# Tuning a nanobody against a DUF3788 family protein

The starting design is a 118-residue nanobody that sits against a mostly helical patch, and an adjoining loop, of a DUF3788 family protein from Bacteroidales. All structures and binding effects described here are computed, not measured, and may be mistaken.

Target sequence: MNALILKDKEVFPTDEVLENALKSSYPAFNKLRDELTATDVRIEWNYYNDGKAWMGKMLFKKKNLGWLQIYDGYCTTSCFFMERHLEAIGGLDITESIKTNFYQQKPSGKLTPMTVNIHTAEDIDDTLKMLDFKKKLK

Starting nanobody: QVQLVESGGGLVQAGGSLRLSCAASGFTLSSYRIAWFRRAPGKEREFVAAIVGKKGYTFYTDSVKGRFTISRDHAKNTVSLQMNSLRPEDTAVYYCATRDAESFQEYWGQGTRVTVSA

Predicted complex (target, then binder):
């Protein structure tokens, strides 16, 4: 299990910083960023003291959809879901292993994370479907 | 009081079959996830299969796909795991688990042992 890589509070995640961290997955990240913009999702970068790392909050209007996290050579997008939403997730048209990983997690607290790993552009469609589902909840 | 009780474990030769059962009391196995986990000797507990929601969506870890089938009987308030084509690496204590939708309390059975001999 890899650790978050953007650990320096004084180094904002500029394009250069992100390219250096993401390496060969940076083009996929750029495509993801373009798709987020096209669907009115903005990234708000914050340094989180409890994790000692920069993370991107994905916002649609006032709603926090989840987090974009940067690792060495890839990134992830995560949404958190309440127990009452778990059945509907079973019906999402996304890669089955994402749903299997979601359901295999030991329940803790009120929220369960669903995470999409982004290495190549092909991974982005699952993120967009997950985010679209999150936008429409409640 | 919420309680989960597993049964159906035993000793079986490779290639054989067993059917595990998880009986619930103190709550109804309704629209939420019921899952089977297993712990092999010296290893961490791992996910095996889950059945989710009223529609009964099923999910399996890769190593058991095509061999194991999870099912639910609402009348008996039970979840079953049909295990076919068993292999020595399936040897483990098998647990069923759920989380209460209201309290979010995690519930686990005490487990049932499955031993698959070569």
């Amino acid at each position: 299990m890899n650790a978050l890589i953007l650990k320096d509070k004084e180094v904002f995640p500029t394009d250069e910083v992100l390219e250096n961290a993401l390496k060969s997955s940076y083009p996929a990240f750029n495509k993801l960023r373009d798709e987020l913009t096209a669907t009115d999702v903005r990234i708000e970068w914050n340094y989180y003291n409890d994790g000692k790392a920069w993370m991107g909050k994905m916002l649609f209007k006032k709603k926090n959809l989840g987090w974009l996290q940067i690792y060495d050579g890839y990134c992830t997008t995560s949404c958190f879901f309440m127990e009452r939403h778990l059945e509907a997730i079973g019906g999402l048209d996304i890669t089955e292993s994402i749903k299997t990983n979601f359901y295999q997690q030991k329940p803790s607290g009120k929220l369960t994370p669903m995470t999409v790993n982004i290495h190549t552009a092909e991974d982005i469609d699952d993120t967009l479907k997950m985010l679209d589902f999150k936008k429409k909840l409640k | 009081q919420v309680q989960l009780v597993e049964s159906g474990g035993g000793l079986v030769q490779a290639g054989g079959s067993l059917r595990l059962s998880c009986a619930a009391s103190g709550f109804t196995l309704s629209s939420y996830r019921i899952a089977w986990f297993r712990r092999a000797p010296g290893k961490e507990r791992e996910f095996v299969a889950a059945i989710v929601g009223k529609k009964g969506y099923t999910f399996y870890t890769d190593s058991v796909k095509g061999r194991f089938t999870i099912s639910r009987d609402h009348a008996k308030n039970t979840v079953s795991l049909q295990m076919n084509s068993l292999r020595p690496e399936d040897t483990a204590v098998y647990y069923c688990a759920t989380r209460d939708a209201e309290s979010f309390q995690e519930y686990w059975g005490q487990g049932t042992r499955v031993t698959v001999s070569a």

Residues are numbered sequentially along each chain, not by an antibody scheme. The nanobody's Arg33 in CDR1 and its Val52 and Phe59 in CDR2 gather around target Tyr103. Also in CDR2, the backbones of Lys54 and Lys55 hydrogen-bond to target Glu87, while Tyr57 lies over target Gly90 and Gly91.

From CDR3, Arg99 forms a salt bridge with target Glu83, and Phe104 rests against target Glu83 and Lys110. In the framework, Phe47 meets target Gln104, and Arg45 sits near the like charge of target Lys106.

Each variant is built on the best design so far, the incumbent, and compared with it. Mutations always refer to the nanobody.

## CDR1 and CDR3 near target Glu83

The first variant is Y32S/I34T/A101S/S103D. Of the original residues, Ala101 grazes target Glu83, while the rest make no lasting contact.

It ranks far better and becomes the incumbent. The new Ser32 and Ser101 lightly touch target Glu83, Thr34 and Asp103 stay off the interface, and the nanobody's Arg99 gains a hydrogen bond to the backbone of target Gln105. The loops may settle more comfortably, but no single mutation can take the credit.

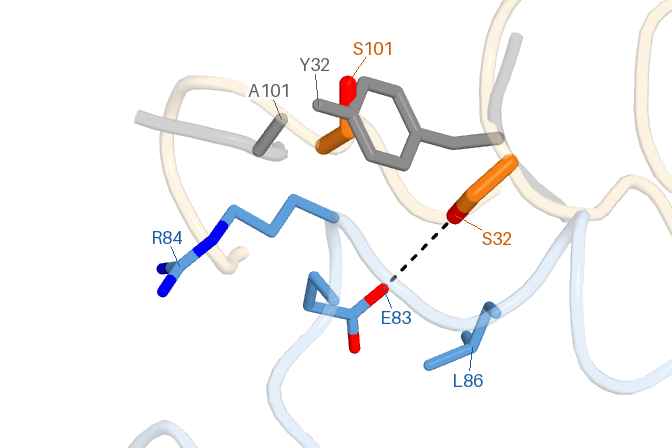
Y32S and A101S near target Glu83, Arg84 and Leu86, with old side chains in gray, new ones in orange and target residues in blue. The close-ups each come from a single predicted structure, whose polar contacts are dashed; the text follows the consensus of the predictions, so the two can differ.

## Across CDR2 and CDR3

Next comes S32M/G53R/F59Y/R99K. Ser32 and Gly53 brush target Glu83 and Glu87, respectively, and Phe59 lies against target Lys99, Thr100 and Tyr103. Arg99 pairs with target Glu83 and also reaches target Pro107 and the Gln105 backbone.

This combination ranks far worse, and the nanobody can no longer be placed reliably on the target. Crowding from larger side chains or the loss of the arginine could be responsible.

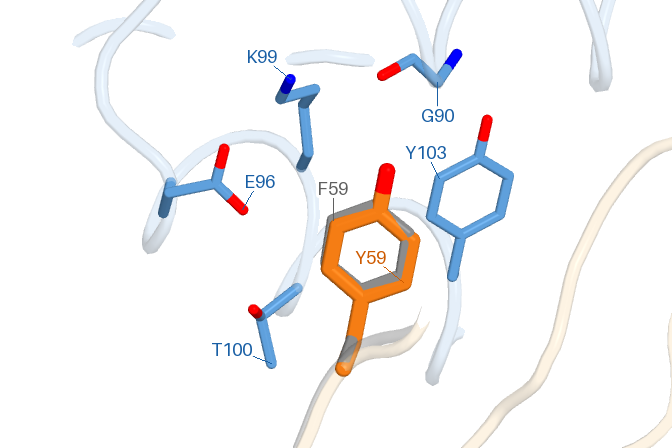
F59Y, with the variant overlaid on the earlier design's pose, beside target Glu96, Lys99, Thr100 and Tyr103.

K55R/R99W/D103K/F104G also replaces Arg99, along with Lys55, whose backbone bonds to target Glu87, and Phe104, which leans on target Glu83 and Lys110. Asp103 has no regular partner.

The variant ranks worse. Arg55 adds a salt bridge to target Glu87 and the nanobody's Arg33 picks up target Leu86, but Gly104 loses touch with the target. Trp99 lies on target Lys106 and Pro107 with no charge to offer Glu83, a loss that may outweigh the gains.

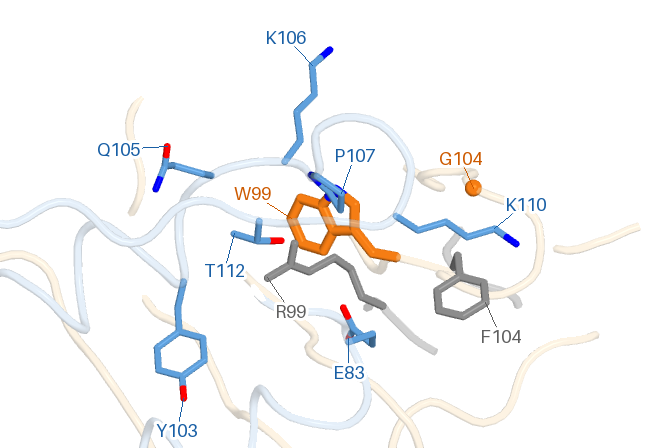
R99W and F104G with target Glu83, Lys106, Pro107 and Lys110.

G56N/Q105I changes a residue in CDR2 and another in CDR3, neither in sustained contact with the target.

The pair ranks better and is carried forward. Asn56 and Ile105 make no sustained contact either, so the contacts do not explain the gain. An effect on loop shape is possible.

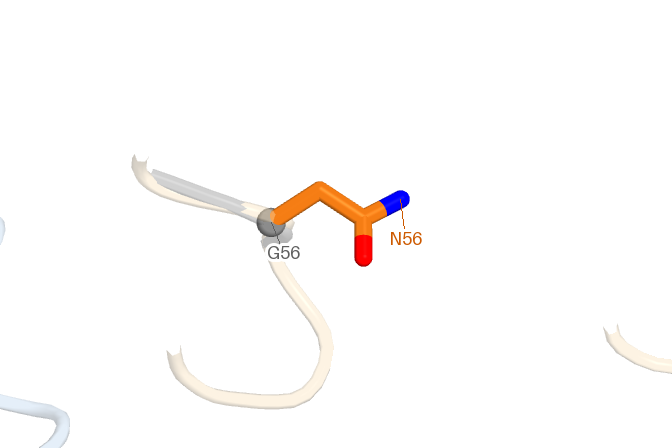
G56N, with no target residue near enough to be drawn.

## Charged residues facing the target's loop and Glu87

E106D shortens an acidic CDR3 side chain that just reaches target Lys106 and Pro107.

Small as the change is, it ranks far worse. Asp106 makes no steady contact, and other contacts go too: nanobody Arg33 against target Tyr103, Phe47 against target Thr100, and the Lys55 backbone bond to target Glu87. Glutamate's extra reach toward the lysine may help hold the whole nanobody in position.

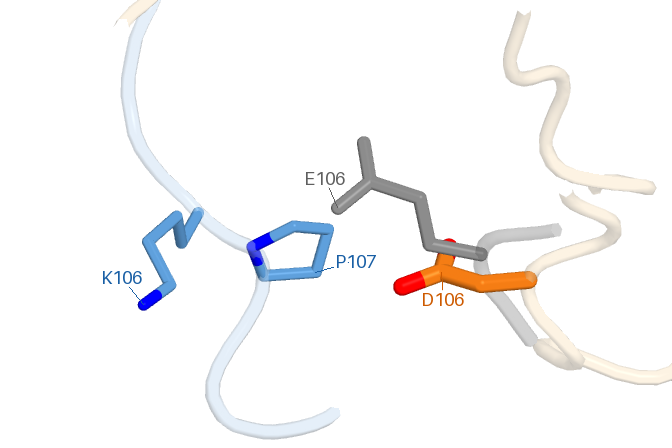
E106D beside target Lys106 and Pro107.

K54R keeps the positive charge on a residue that hydrogen-bonds to target Glu87 through its backbone.

The result ranks worse. Arg54 retains that bond, lies against the glutamate and forms a salt bridge with it, but neighboring Lys55 loses its own backbone bond to the same residue. The fit of the CDR2 backbone around target Glu87 may matter more than an added charge pair.

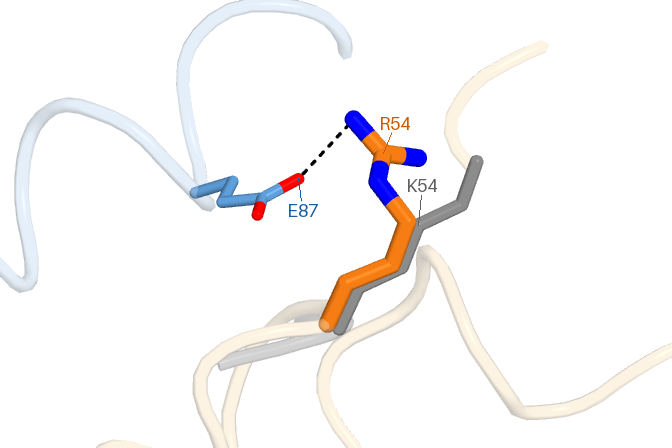
K54R next to target Glu87.

In R99K/D100L, lysine replaces the arginine that pairs with target Glu83 and rests on target Pro107. Leucine replaces an aspartate with no stable contact.

This ranks far worse. The nanobody's Lys99 still touches both target residues and bonds to the backbone of target Gly109, but the salt bridge is gone. Nanobody Phe37 now meets target Lys106 and Pro107, and Arg33 bonds to the backbone of target Gln105, while the Arg33, Phe47 and Lys55 contacts lost with E106D vanish again. The pattern suggests a shifted pose, perhaps because lysine cannot reproduce arginine's broad, flat bonding group.

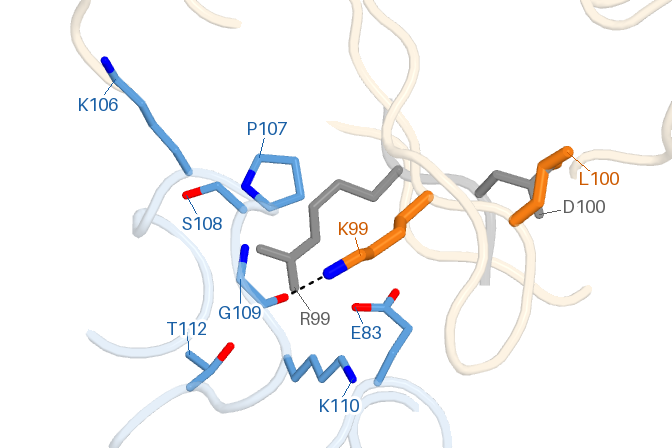
R99K and D100L with target Glu83, Lys106, Pro107 and Gly109.

## Around target Tyr103 and Lys110

V52M/S101T/F104G/E106D alters Val52, which sits on target Tyr103, and Phe104, which covers target Glu83 and Lys110. Ser101 skims target Glu83, and Glu106 skims target Lys106 and Pro107.

The variant ranks far worse and yields no dependable pose. E106D was already damaging alone, so the cost of the other mutations is unclear.

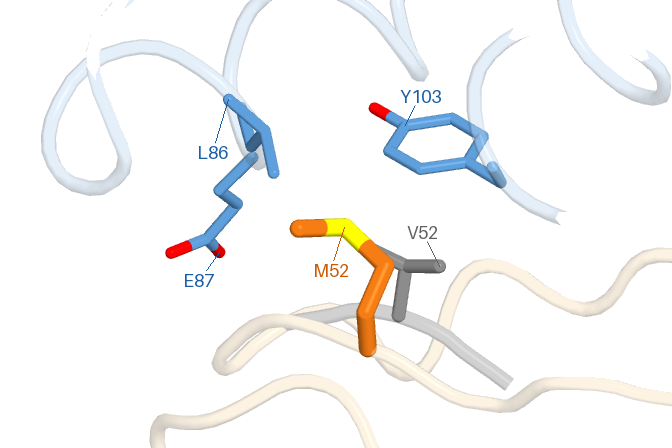
V52M among target Leu86, Glu87 and Tyr103.

F104G/I105Q removes the ring from target Glu83 and Lys110 and returns position 105, which lies off the interface, to glutamine.

It ranks about the same, and the incumbent stays. Gly104 keeps only glancing contact with target Glu83 and Pro107. Either the ring contributes little or the two mutations offset each other.

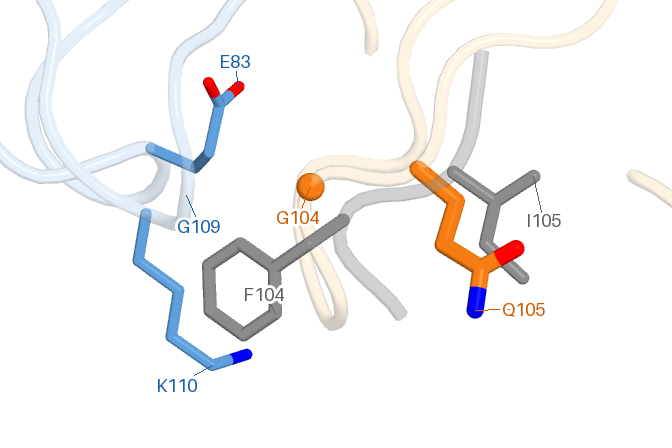
F104G and I105Q near target Glu83, Gly109 and Lys110.

V52L/K54L/Y57F/F59L rewrites much of CDR2. Val52 touches target Tyr103, the Lys54 backbone bonds to target Glu87, and Tyr57 covers target Gly90 and Gly91. Phe59 spans target Glu96, Lys99, Thr100 and Tyr103.

Together they rank far worse, with no trustworthy placement on the target. All the replacements are hydrophobic, which suggests that this surface needs particular shapes or polar groups as well as greasiness.

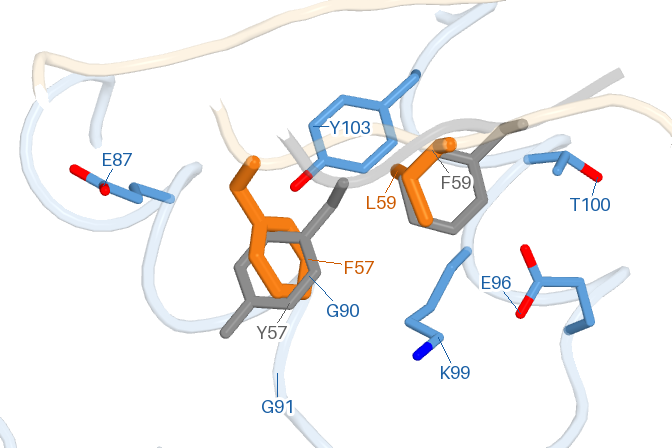
F59L and Y57F with target Gly90, Gly91, Glu96, Lys99, Thr100 and Tyr103.

F59N changes only the ring lying across target Glu96, Lys99, Thr100 and Tyr103.

This alone ranks far worse and leaves the pose uncertain. A small polar amide probably cannot cover the target's tyrosine and the nearby side-chain carbons as a phenyl ring does.

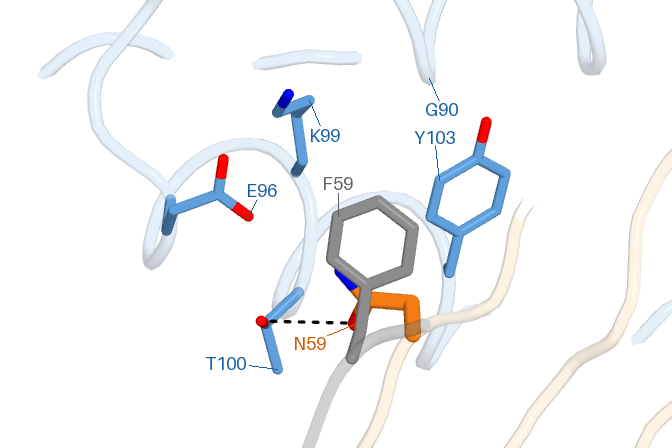
F59N facing target Glu96, Lys99, Thr100 and Tyr103.

V52M/R99Y lengthens the side chain on target Tyr103 and swaps out the arginine at target Glu83 and Pro107.

It too ranks far worse, without a reliable pose. Tyrosine cannot form the salt bridge, and methionine may crowd a spot that fits valine, but the effects cannot be separated.

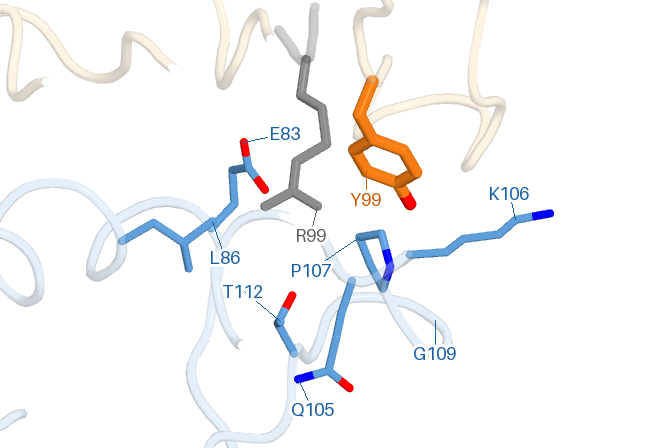
R99Y near target Glu83, Gln105, Pro107 and Thr112.

## CDR3 and CDR2 along the target's helices

D100A removes a negative charge from a CDR3 position with no persistent target contact.

The ranking is essentially unchanged, and the mutation is not kept. Ala100 grazes target Glu83. The aspartate appears dispensable, which points toward R99K as the problem in R99K/D100L, although leucine could have its own cost.

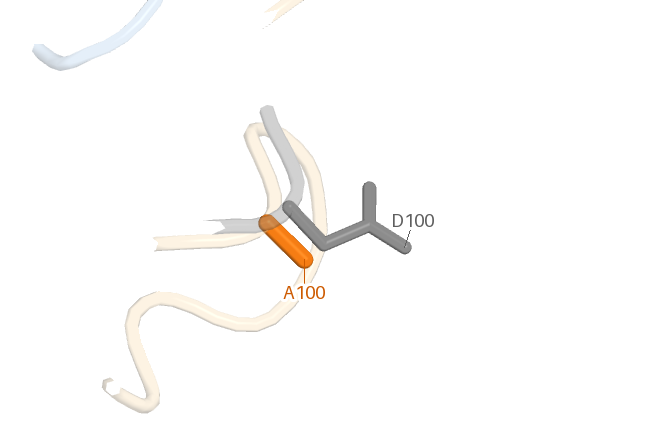
D100A, with no target residue close enough to show.

F59Y, now on its own, adds a hydroxyl to the ring that contacts target Glu96, Lys99, Thr100 and Tyr103.

It ranks worse. Tyr59 touches the same residues, so the contacts offer no explanation. The hydroxyl may be partly buried without a good hydrogen-bond partner.

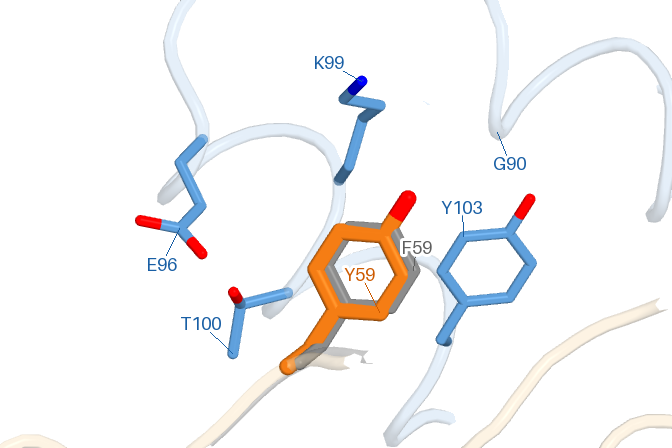
F59Y against target Glu96, Lys99, Thr100 and Tyr103.

K54D/R99Y reverses the charge of the lysine whose backbone bonds to target Glu87 and removes the arginine paired with target Glu83.

This variant ranks worse. Asp54 keeps the backbone bond but puts a negative charge beside target Glu87, and Tyr99 rests on target Glu83 and Pro107 without a salt bridge. The nanobody's Arg33 takes over that bridge and reaches target Leu86 and the Gln105 backbone, giving up its packing against target Tyr103. Both the repulsion and the rearrangement plausibly contribute.

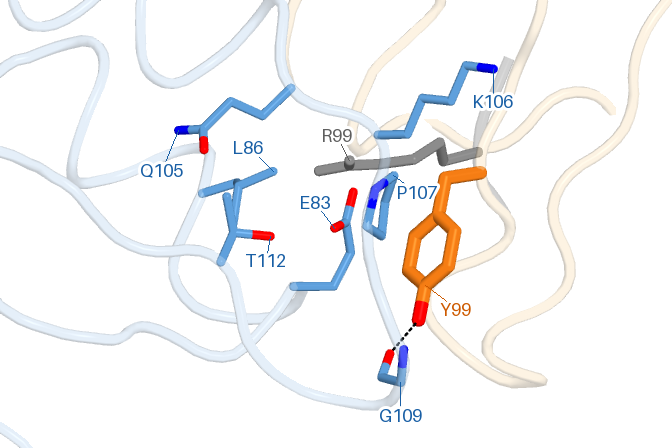
R99Y with target Glu83, Leu86, Gln105 and Pro107.

F104G by itself strips away the ring resting on target Glu83 and Lys110, this time leaving the nanobody's Ile105 in place.

It ranks better and becomes the incumbent. Gly104 only brushes target Glu83, so the benefit may come from reduced bulk or a freer backbone. Since F104G/I105Q brought no gain on the same background, isoleucine also appears preferable to glutamine at position 105.

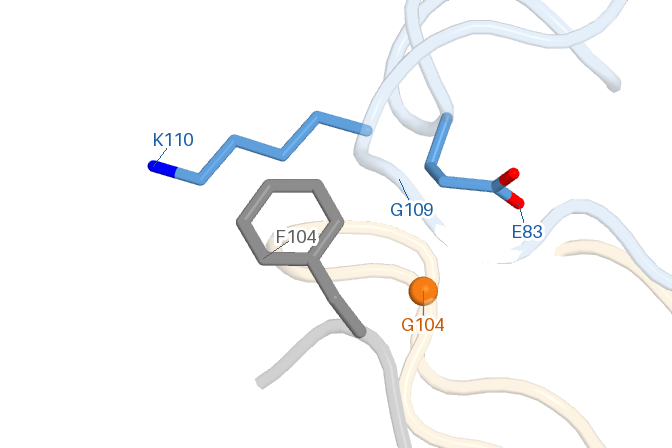
F104G beside target Glu83, Gly109 and Lys110.

S32T/D100H changes two residues that both lightly touch target Glu83 in the new incumbent.

The variant ranks about level and is not adopted. Thr32 and His100 keep the same faint contact, suggesting some tolerance at these positions.

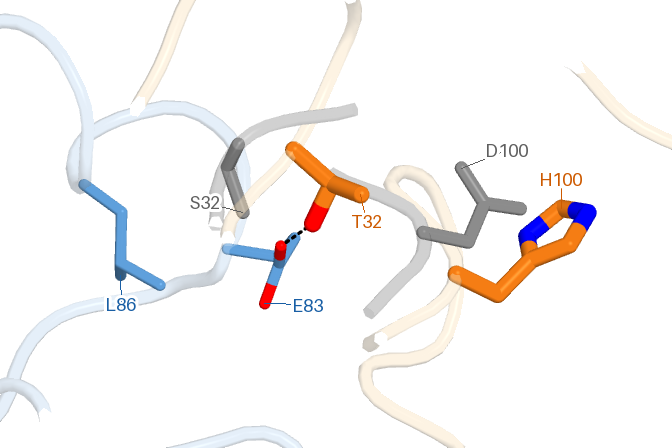
S32T and D100H near target Glu83 and Leu86.

## The whole interface

The best design overall carries Y32S/I34T/G56N/A101S/S103D/F104G/Q105I. It ranks far better than the start, and its interface is predicted with moderate confidence.

Final nanobody: QVQLVESGGGLVQAGGSLRLSCAASGFTLSSSRTAWFRRAPGKEREFVAAIVGKKNYTFYTDSVKGRFTISRDHAKNTVSLQMNSLRPEDTAVYYCATRDSEDGIEYWGQGTRVTVSA

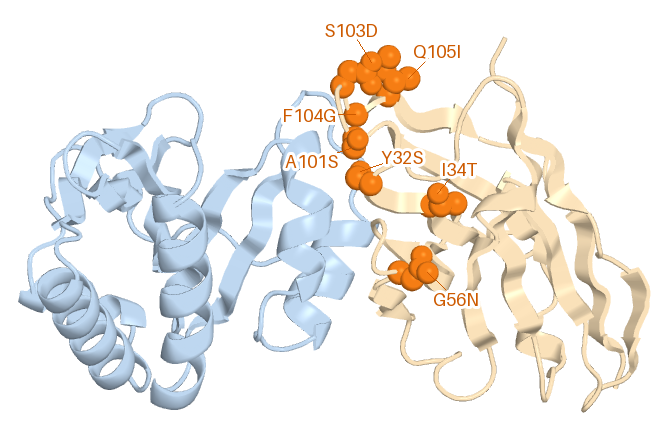
The final complex, with the target in pale blue, the nanobody in pale orange and side chains that differ from the start as orange spheres.

The predictions favor keeping the central contacts and adjusting the residues around them. Target Tyr103 remains surrounded by the nanobody's Arg33, Val52 and Phe59, with Tyr57 over target Gly90 and Gly91 and Phe47 on target Thr100 and Gln104. The clearest preference is for a plain phenyl ring at nanobody position 59, where tyrosine ranks worse and asparagine far worse. Compact valine looks safest at 52, though larger residues appear only alongside other mutations.

Facing the target's acidic residues, the predictions favor arginine at nanobody position 99. In the final model it pairs with target Glu83, rests on target Pro107 and hydrogen-bonds to target Thr112 and the Gln105 backbone. Every variant replacing it falls behind, although none changes it alone. Target Glu87 appears best served by the backbones of Lys54 and Lys55, and nanobody position 106 prefers the reach of glutamate to aspartate.

Elsewhere in CDR3, the favored design has glycine at 104, isoleucine at 105 and a backbone hydrogen bond from Ser101 to the backbone of target Arg84. The predictions argue against rewriting CDR2 wholesale, trading a backbone bond for an extra salt bridge, or assuming that a conservative substitution is harmless.